A lone tyrosine, the only aromatic residue in the site, sits among several leucines, a cysteine and a few basic side chains on our target, an FMN-binding flavin reductase domain protein from Afipia. The binder is a 65-residue minibinder that meets it with two helices. All structures and outcomes here are computed, and none has been tested at the bench.

Target: MGVMKLEAVDSNAFRCSMRRFASSVCVITTGGPCPSGMTATSVCSLSTEPASILVALNNGAKTTKAIIENGSFALNVLSSGQGCLAKLFSSDALRLSKTLYLTRKTIVGVTGVPLIRGTCAAMECRVDEVMARGSHSIIIGRVVSTSDRNLNPLLYHDGSYGSFSNAEFKTTPPVRAAKLQSDLGFSCG

Starting binder: SEDEELEEVFKMVKKAKDKIKKAKEKHKGDKKKQKKVTKRYKKKLADEIKELFDANEAEEEKELQ

Here is the predicted structure of the unmutated complex.
């Protein structure tokens, strides 16, 4: 009989489980004297009043530090045709290319942050709070400007980029109950 | 398209990295010269990428407006 002890799982087990997630691929951008950005999937809605999101970003990334310093960032929700942008912003080896893209190919938003064109949504945020947790920081952003387009999102699942397709299945009502009301009619036996 | 443009950028970066690698081997043992040629190739790469983005920027703005 072993001792029952609840410790965090190892990182391999954790990564295997996280590969089951299907996530929208985003690029987080910030302005300042040297614009910066990084690909991220660790984004979710936090509140509607005030409109807020959170992102969890690696503390070692230059973009994370720049966001905290600048106090503003954009969430760019990529569309399915933007896989190359996701690739561009996921690599430290492409820093020159990223900076040139941000200075030459983006629109400057009302907060001064670069906004990527052709995205499903672009949200400009003010940083309200930063909480360091392990290797990452949780950054809470109050959404001060937003736009969206009816475009198919770029998804990340099991190490691959993909796109959304509507499921082909019925809502699952209690079919027996609905069928009894319409098909059987009641009789006295 | 933007994907075609960025694929061209990825090719430009790969070519520049290969040229930098060869130039560093040519100047093996001379770190000062290796830094100088690396800086030169990176500037050339930046100029090529800027020209590509600037040439395509007007077309993409028309399509988005």
């Amino acid at each position: 009989m072993g001792v029952m002890k609840l410790e965090a799982v190892d990182s391999n087990a954790f990564r295997c489980s996280m590969r089951r997630f299907a996530s929208s691929v985003c690029v987080i951008t910030t302005g300042g004297p040297c614009p910066s950005g990084m690909t991220a999937t660790s984004v979710c809605s936090l509140s509607t009043e005030p409109a807020s999101i959170l992102v969890a970003l690696n503390n070692g990334a230059k973009t994370t530090k720049a966001i905290i310093e600048n106090g503003s960032f954009a969430l760019n929700v990529l569309s399915s045709g933007q896989g190359c942008l996701a690739k561009l912003f996921s690599s430290d080896a492409l820093r020159l290319s990223k900076t040139l893209y941000l200075t030459r190919k983006t629109i400057v938003g009302v907060t001064g942050v670069p906004l990527i064109r052709g995205t499903c949504a672009a949200m400009e945020c003010r940083v309200d709070e930063v909480m360091a947790r392990g290797s990452h920081s949780i950054i809470i952003g109050r959404v001060v400007s937003t736009s969206d387009r009816n475009l198919n999102p770029l998804l990340y699942h099991d190490g691959s980029y993909g796109s959304f397709s509507n499921a082909e299945f019925k809502t699952t009502p209690p079919v027996r109950a609905a069928k009894l009301q319409s098909d059987l009619g009641f009789s006295c036996g | 398209s933007e994907d075609e443009e960025l694929e061209e950028v990825f090719k430009m970066v790969k070519k520049a990295k290969d040229k930098i690698k060869k130039a560093k081997e040519k100047h093996k043992g001379d770190k000062k010269k290796q830094k100088k040629v690396t800086k030169r190739y990176k500037k050339k790469l930046a100029d090529e990428i800027k020209e590509l983005f600037d040439a395509n920027e007007a077309e993409e703005e028309k399509e988005l407006q």

The binder's first helix lies along the target's Cys84, Leu85, Leu88 and Leu94, while the second covers Leu96, Leu100, Tyr101, Arg104 and Lys105. Mutations are always in the binder, and residues numbered above 80 are always the target's. Each candidate is built on the baseline, the best design so far.

## Candidate 1: position 17

The predicted effect of lysine 17 to arginine is that binding gets neither stronger nor weaker. Both side chains, on the first helix, only graze the target's Ala93. The charge is kept and no new partner is found, so Lys17 stays.

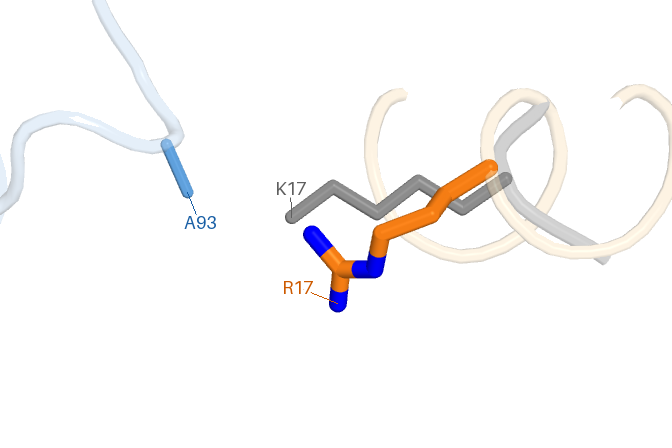
Lysine 17 to arginine beside Ala93, with the old side chain gray, the new one orange and the target's residues blue. These views use one predicted model apiece and draw its polar contacts as dashes; the discussion ignores those that don't recur across predictions.

## Candidate 2: position 3

With aspartate 3 to glutamine, the binder is predicted to track the baseline closely. Either residue rests against Cys84 at the start of the first helix, so the negative charge seems dispensable. The baseline is unchanged.

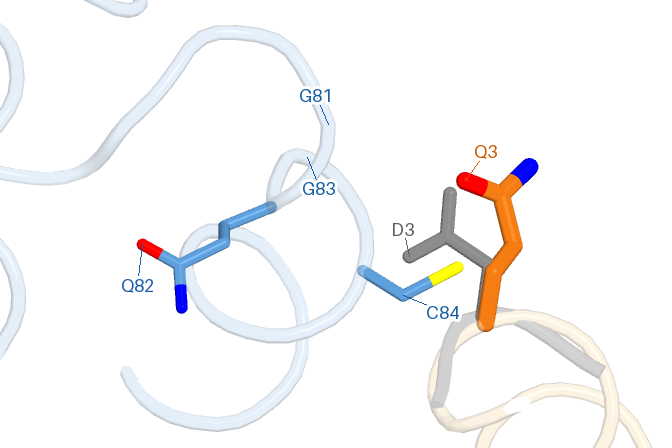
Aspartate 3 to glutamine near Gly81, Gln82, Gly83 and Cys84.

## Candidate 3: position 6

After leucine 6 to arginine, the binder is expected to hold the target far more loosely than the baseline does. Leu6 nestles against Cys84 and Leu85, whereas the mutant cannot be placed with confidence. A long, charged side chain probably fits poorly in this nonpolar patch, and we keep the leucine.

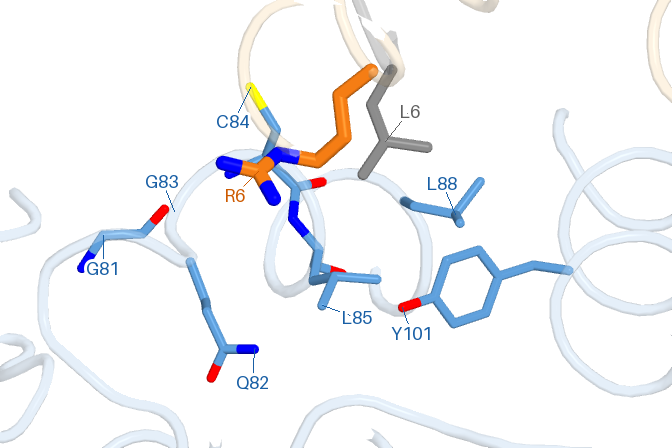
Leucine 6 to arginine, laid onto the earlier pose near Cys84, Leu85, Leu88 and Tyr101.

## Candidate 4: positions 2, 3 and 10

Together, glutamate 2 to arginine, aspartate 3 to valine and phenylalanine 10 to tyrosine produce a large loss in predicted binding. In the baseline, Glu2 hydrogen-bonds to Tyr101, Asp3 touches Cys84, and Phe10 spans Cys84, Lys87, Leu88 and Leu94. The mutant has no reliable pose, so we cannot apportion blame between the charge reversal, the valine and the added hydroxyl. None is kept.

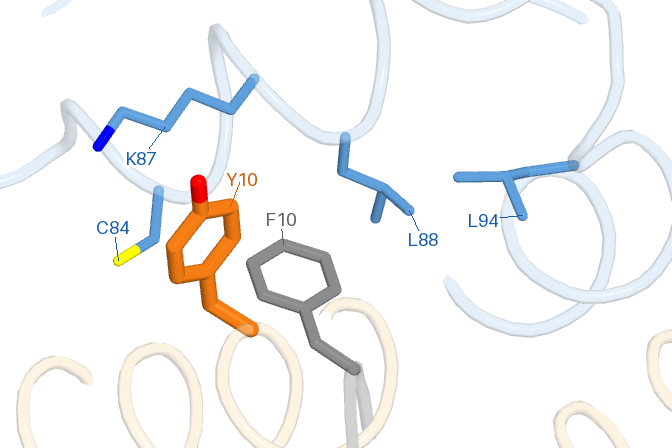
Phenylalanine 10 to tyrosine with Cys84, Lys87, Leu88 and Leu94.

## Candidate 5: position 57

Glutamate 57 to alanine is expected to leave binding about where it was. Salt bridges from the second helix to Lys105 and Arg117 give way to glancing contacts with Arg104 and Lys105, while the binder's Asp54 settles against Arg104. Ion pairs at an interface's edge compete with water, which may be why these seem expendable. Glu57 remains.

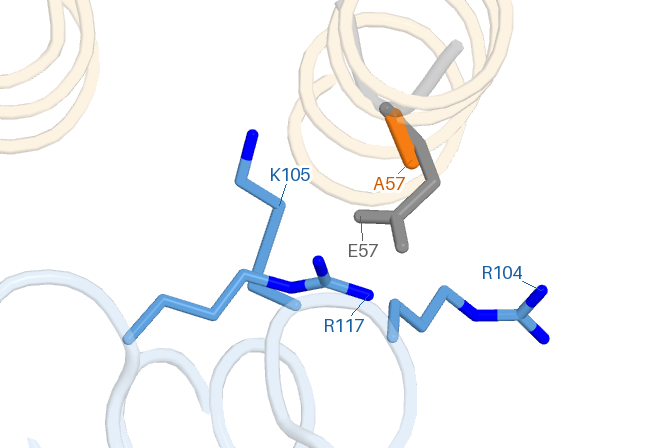
Glutamate 57 to alanine with Arg104, Lys105 and Arg117.

## Candidate 6: position 61

Carrying glutamate 61 to glutamine, the binder should match the baseline in predicted binding. Near the end of the second helix, neither residue makes lasting contact with the target. The mutation is not adopted.

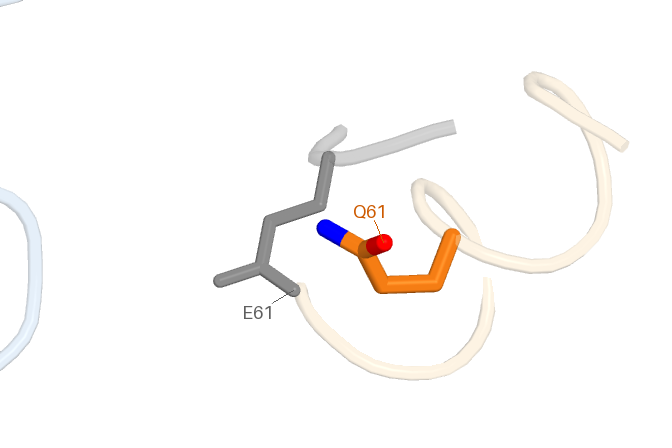
Glutamate 61 to glutamine, with the old binder laid onto the new pose and no target residue close enough to draw.

## Candidate 7: position 13

After valine 13 to isoleucine, the modelled grip is looser than the baseline's. Both residues lean on Leu94 in a target loop, but the binder's Phe10, one turn away, now loses its own contact with that leucine. The extra carbon may disturb their shared packing, so Val13 stays.

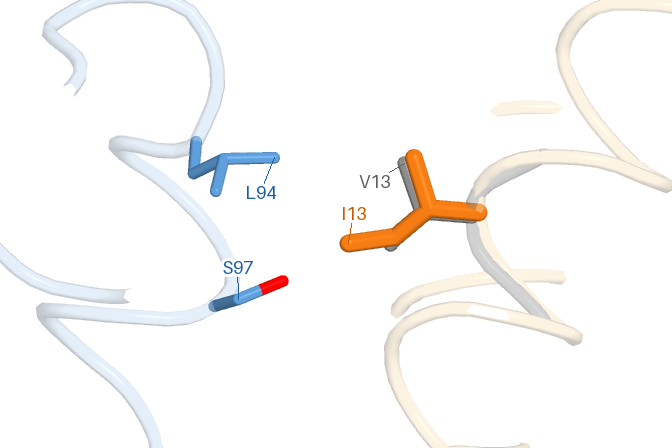
Valine 13 to isoleucine beside Leu94 and Ser97.

## Candidate 8: positions 6, 10 and 57

Introduced into the baseline, leucine 6 to isoleucine, phenylalanine 10 to tyrosine and glutamate 57 to glutamine reduce predicted binding. Ile6 extends its reach to Leu88 and Tyr101. Tyr10 hydrogen-bonds to the Leu88 backbone and retains Leu94, but gives up the phenylalanine's packing with Cys84, Lys87 and Leu88. Gln57 forms no salt bridges.

Since alanine was tolerated at 57, I suspect the first-helix mutations, though neither is isolated. We discard the set.

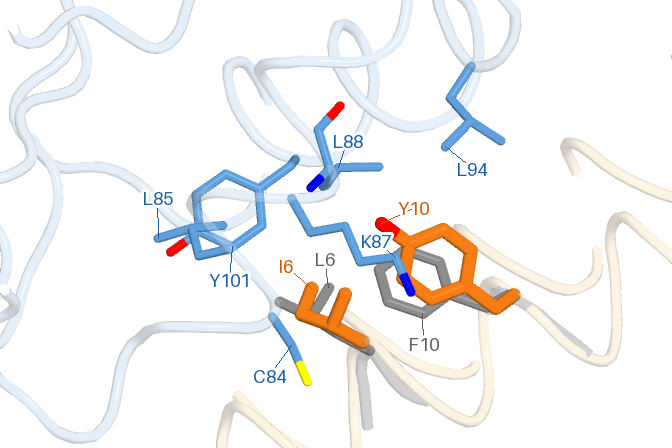
Phenylalanine 10 to tyrosine and leucine 6 to isoleucine among Cys84, Leu85, Lys87, Leu88, Leu94 and Tyr101.

## Candidate 9: position 53

The likely effect of phenylalanine 53 to tryptophan is no real change in predicted binding. The larger ring on the second helix covers the same Leu100, Tyr101, Arg104 and Lys105. Nearby, the binder's Lys50 stops packing against Arg104, and Glu57 trades Arg117 for Arg104. This surface apparently accepts either aromatic, and Phe53 stays.

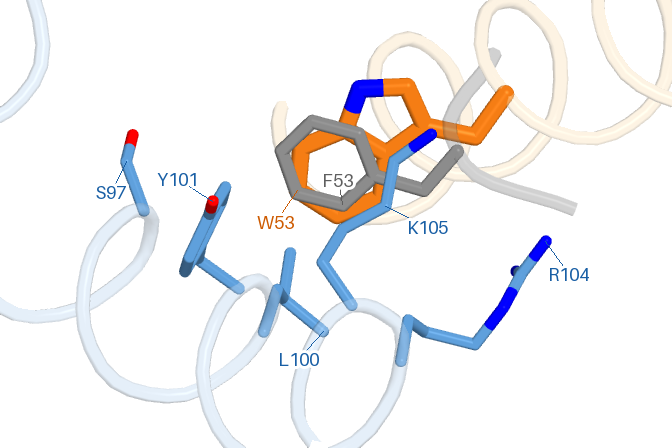
Phenylalanine 53 to tryptophan against Leu100, Tyr101, Arg104 and Lys105.

## Candidate 10: positions 2, 3 and 13

With glutamate 2 to glutamine, aspartate 3 to glutamine and valine 13 to aspartate, the binder is predicted to outbind the baseline. Gln2 keeps the hydrogen bond to Tyr101 and adds one to Gln82, while Gln3 still touches Cys84. Asp13 retains Leu94 and gains a hydrogen bond to Ser97, which valine's side chain cannot make. Elsewhere on the binder, Leu6 reaches Tyr101 and Lys17 bonds to the Ala93 backbone, though Glu57 loses Arg117.

Gln3 alone made no difference, which points toward position 2 or 13 without separating them. All three mutations enter the new baseline.

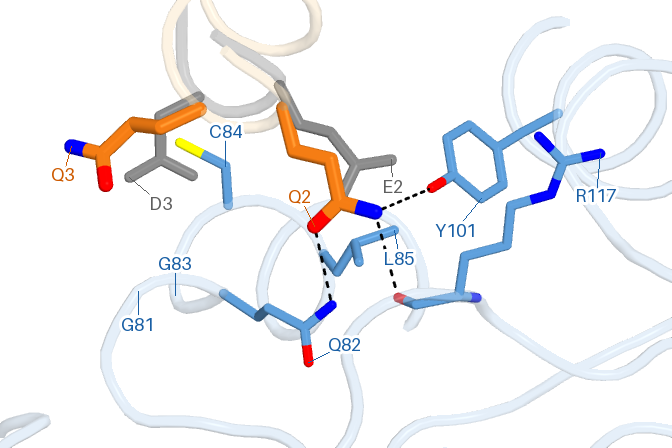
Glutamate 2 to glutamine and aspartate 3 to glutamine near Gln82, Cys84, Leu85 and Tyr101.

## Candidate 11: positions 6, 13 and 60

After leucine 6 to proline, aspartate 13 to valine and glutamate 60 to asparagine, the predicted hold is much looser. Pro6 no longer reaches Tyr101, Val13 loses the Ser97 bond and only brushes Leu94, and Asn60 drops a marginal contact with Lys105. The binder's Gln2 and Lys17 also lose their bonds to Gln82 and Ala93. Proline lacks the amide hydrogen a helix needs, so distortion may compound the loss of Asp13. The baseline stands.

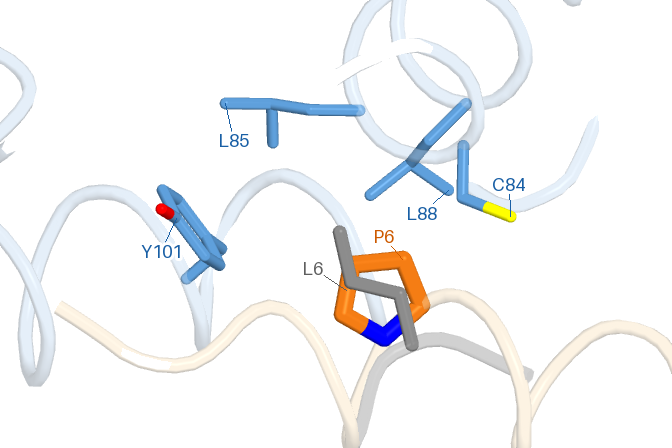
Leucine 6 to proline with Cys84, Leu85, Leu88 and Tyr101.

## Candidate 12: positions 2, 3 and 53

Combining glutamine 2 to glutamate, glutamine 3 to aspartate and phenylalanine 53 to proline produces a steep loss in predicted binding. No dependable pose emerges. The first two mutations restore starting residues that were compatible with docking, so proline is the likelier cause: it removes the ring covering Leu100 and Tyr101 and may kink the second helix. Nothing is carried forward.

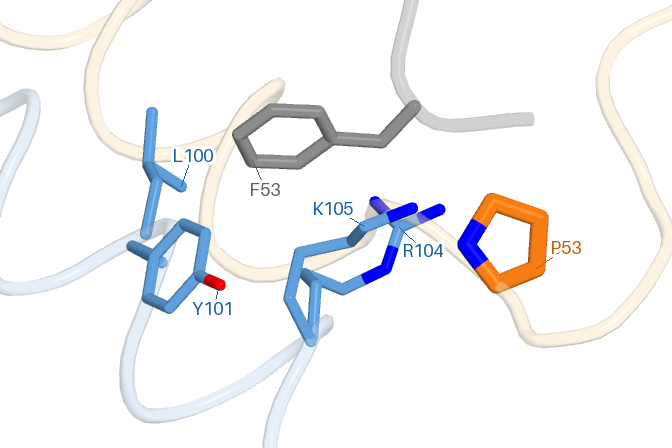
Phenylalanine 53 to proline, laid onto the earlier pose by Leu100, Tyr101, Arg104 and Lys105.

## Candidate 13: positions 45, 50 and 60

The predicted effect of leucine 45 to phenylalanine, lysine 50 to proline and glutamate 60 to leucine is that binding gets much weaker. Phe45 loses the leucine's contact with Leu96, Pro50 leaves Leu100 and only skims Arg104, and Leu60 has no steady partner. The whole binder shifts, and its Phe10 comes away from Cys84 and Lys87. A proline within the second helix could explain this, but so might the bulk at 45. We keep the baseline.

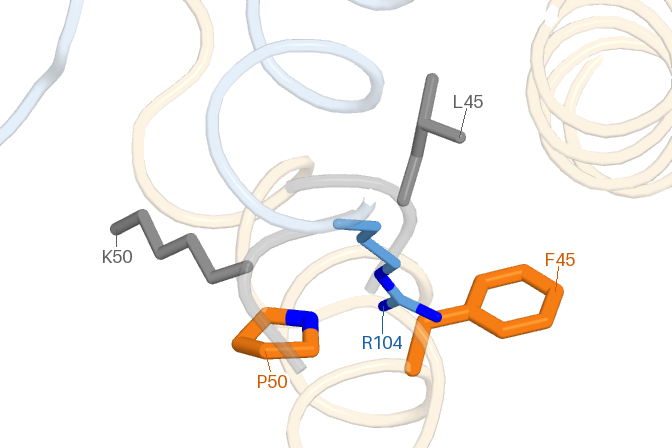
Lysine 50 to proline and leucine 45 to phenylalanine, with Arg104 drawn and the old binder laid onto the new pose.

## Candidate 14: positions 5, 6 and 10

As long as it carries glutamate 5 to aspartate, leucine 6 to alanine and phenylalanine 10 to methionine, the binder is expected to underperform the baseline. Asp5 preserves the salt bridge to Lys105, and Met10 keeps the phenylalanine's partners. Ala6, however, falls short of Tyr101, and the binder's Gln2 loses its bond to that residue. Underfilling position 6 is a plausible cause, though not an isolated one. The set is dropped.

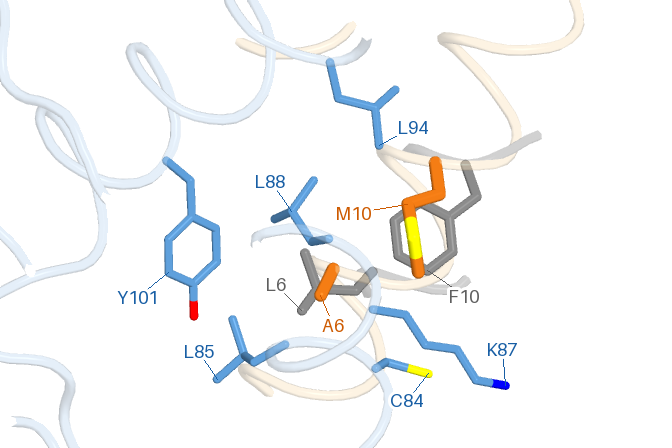
Phenylalanine 10 to methionine and leucine 6 to alanine among Cys84, Leu85, Lys87, Leu88, Leu94 and Tyr101.

## Candidate 15: positions 6, 17 and 53

After leucine 6 to threonine, lysine 17 to phenylalanine and phenylalanine 53 to leucine, the computed hold is far weaker. There is no trustworthy pose to inspect. Threonine is smaller and more polar than leucine, Phe17 cannot make the lysine's bond to Ala93, and Leu53 offers Tyr101 no ring. Any of these could contribute, and none is retained.

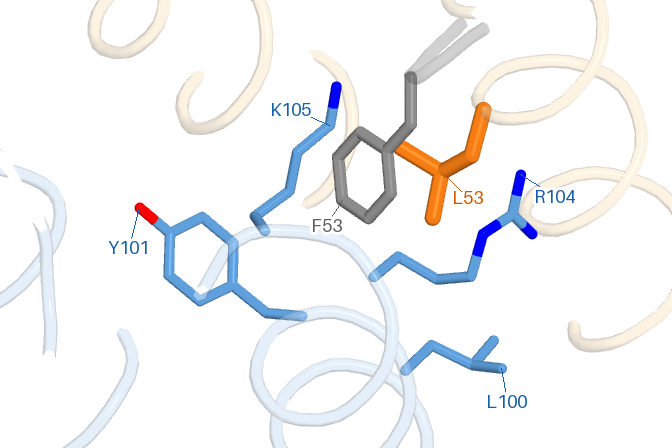
Phenylalanine 53 to leucine with Leu100, Tyr101, Arg104 and Lys105.

## Candidate 16: positions 13, 27 and 42

Introduced together, aspartate 13 to valine, histidine 27 to asparagine and lysine 42 to glutamate lower predicted binding. Position 27 makes no steady contact either way, and position 42 only grazes Leu96. Val13 keeps Leu94 but forfeits the Ser97 bond, and the binder's Lys17 again lets go of Ala93. This suggests that Asp13 matters, although the other mutations could act indirectly. The baseline is unchanged.

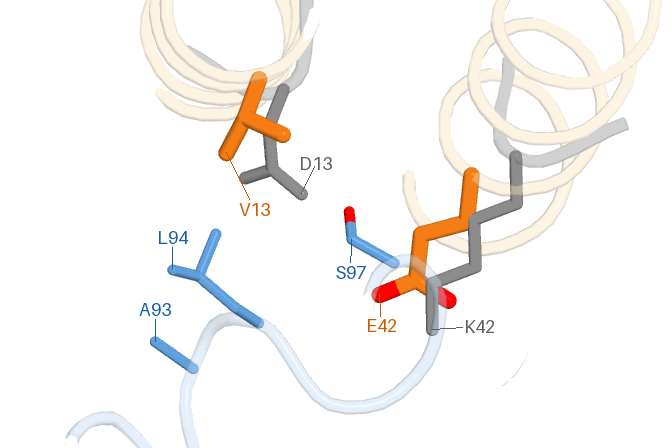
Aspartate 13 to valine and lysine 42 to glutamate, with Ala93, Leu94 and Ser97.

## Candidate 17: positions 10, 13 and 53

The likely effect of phenylalanine 10 to tryptophan, aspartate 13 to leucine and phenylalanine 53 to valine is that predicted binding gets far weaker. The mutant finds no convincing placement. Trp10 may crowd Lys87 and Leu88, Leu13 cannot hydrogen-bond to Ser97, and valine is a small substitute for the ring at 53. These effects cannot be separated, and we keep none of the mutations.

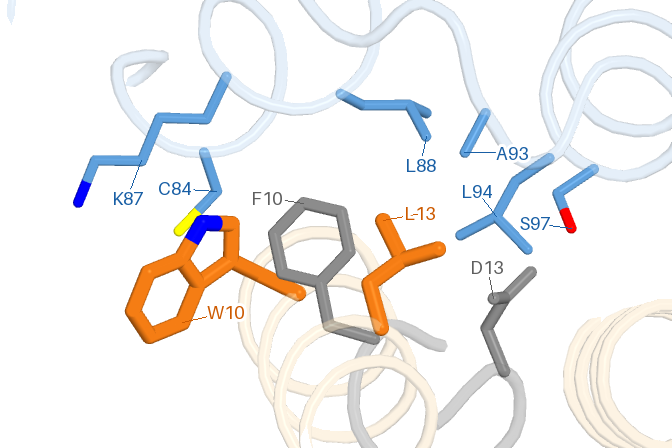
Phenylalanine 10 to tryptophan and aspartate 13 to leucine near Cys84, Lys87, Leu88, Leu94 and Ser97.

## Candidate 18: position 10

With phenylalanine 10 to leucine, the binder is predicted to outbind the baseline. Leu10 itself touches less, keeping Lys87 and Leu88 but releasing Cys84 and Leu94. Further along the helix, Asp13 now meets Ala93 and bonds to the Leu94 backbone, while Lys17 moves its hydrogen bond from the backbone of Ala93 to that of Asp92. Gln2 loses its bonds to Gln82 and Tyr101. The smaller side chain may let the helix sit better against the target's loop. Leu10 joins the baseline.

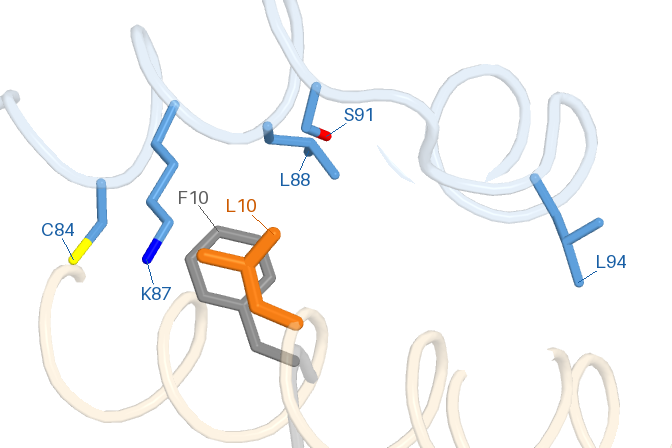
Phenylalanine 10 to leucine with Cys84, Lys87, Leu88, Ser91 and Leu94.

## What the target wants

Candidate 18 is the best design overall, with Gln2, Gln3, Leu10 and Asp13 replacing the starting residues. Its interface is modelled with confidence, and its predicted binding is far better than the starting design's.

Final binder: SQQEELEEVLKMDKKAKDKIKKAKEKHKGDKKKQKKVTKRYKKKLADEIKELFDANEAEEEKELQ

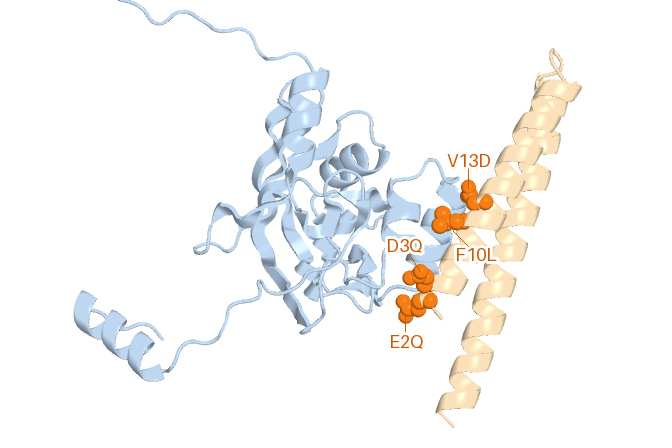
The final complex, with the target pale blue, the binder pale orange and the side chains that differ from the start as orange spheres.

On the first helix, the predictions favor leucine at 6, against Cys84, Leu85 and Tyr101, and leucine over phenylalanine at 10, against Lys87 and Leu88. Beside the target's loop they lean toward polar partners: Asp13 bonds to Ser97 and the Leu94 backbone, and Lys17 forms a salt bridge with Asp92.

On the second helix, they favor an aromatic at 53, either phenylalanine or tryptophan, over Leu100 and Tyr101. Leu45 and Ile49 supply further nonpolar packing against Leu96 and Leu100, although neither was varied alone. The binder's Glu5 and Asp54 complement Lys105 and Arg104, while the charges at 3, 57 and 61 look optional.

The predictions argue most directly against arginine at 6 and isoleucine at 13. On the weaker evidence of combined mutations, they also disfavor proline in either helix, small residues at 6, larger aromatics at 10 and loss of the ring at 53.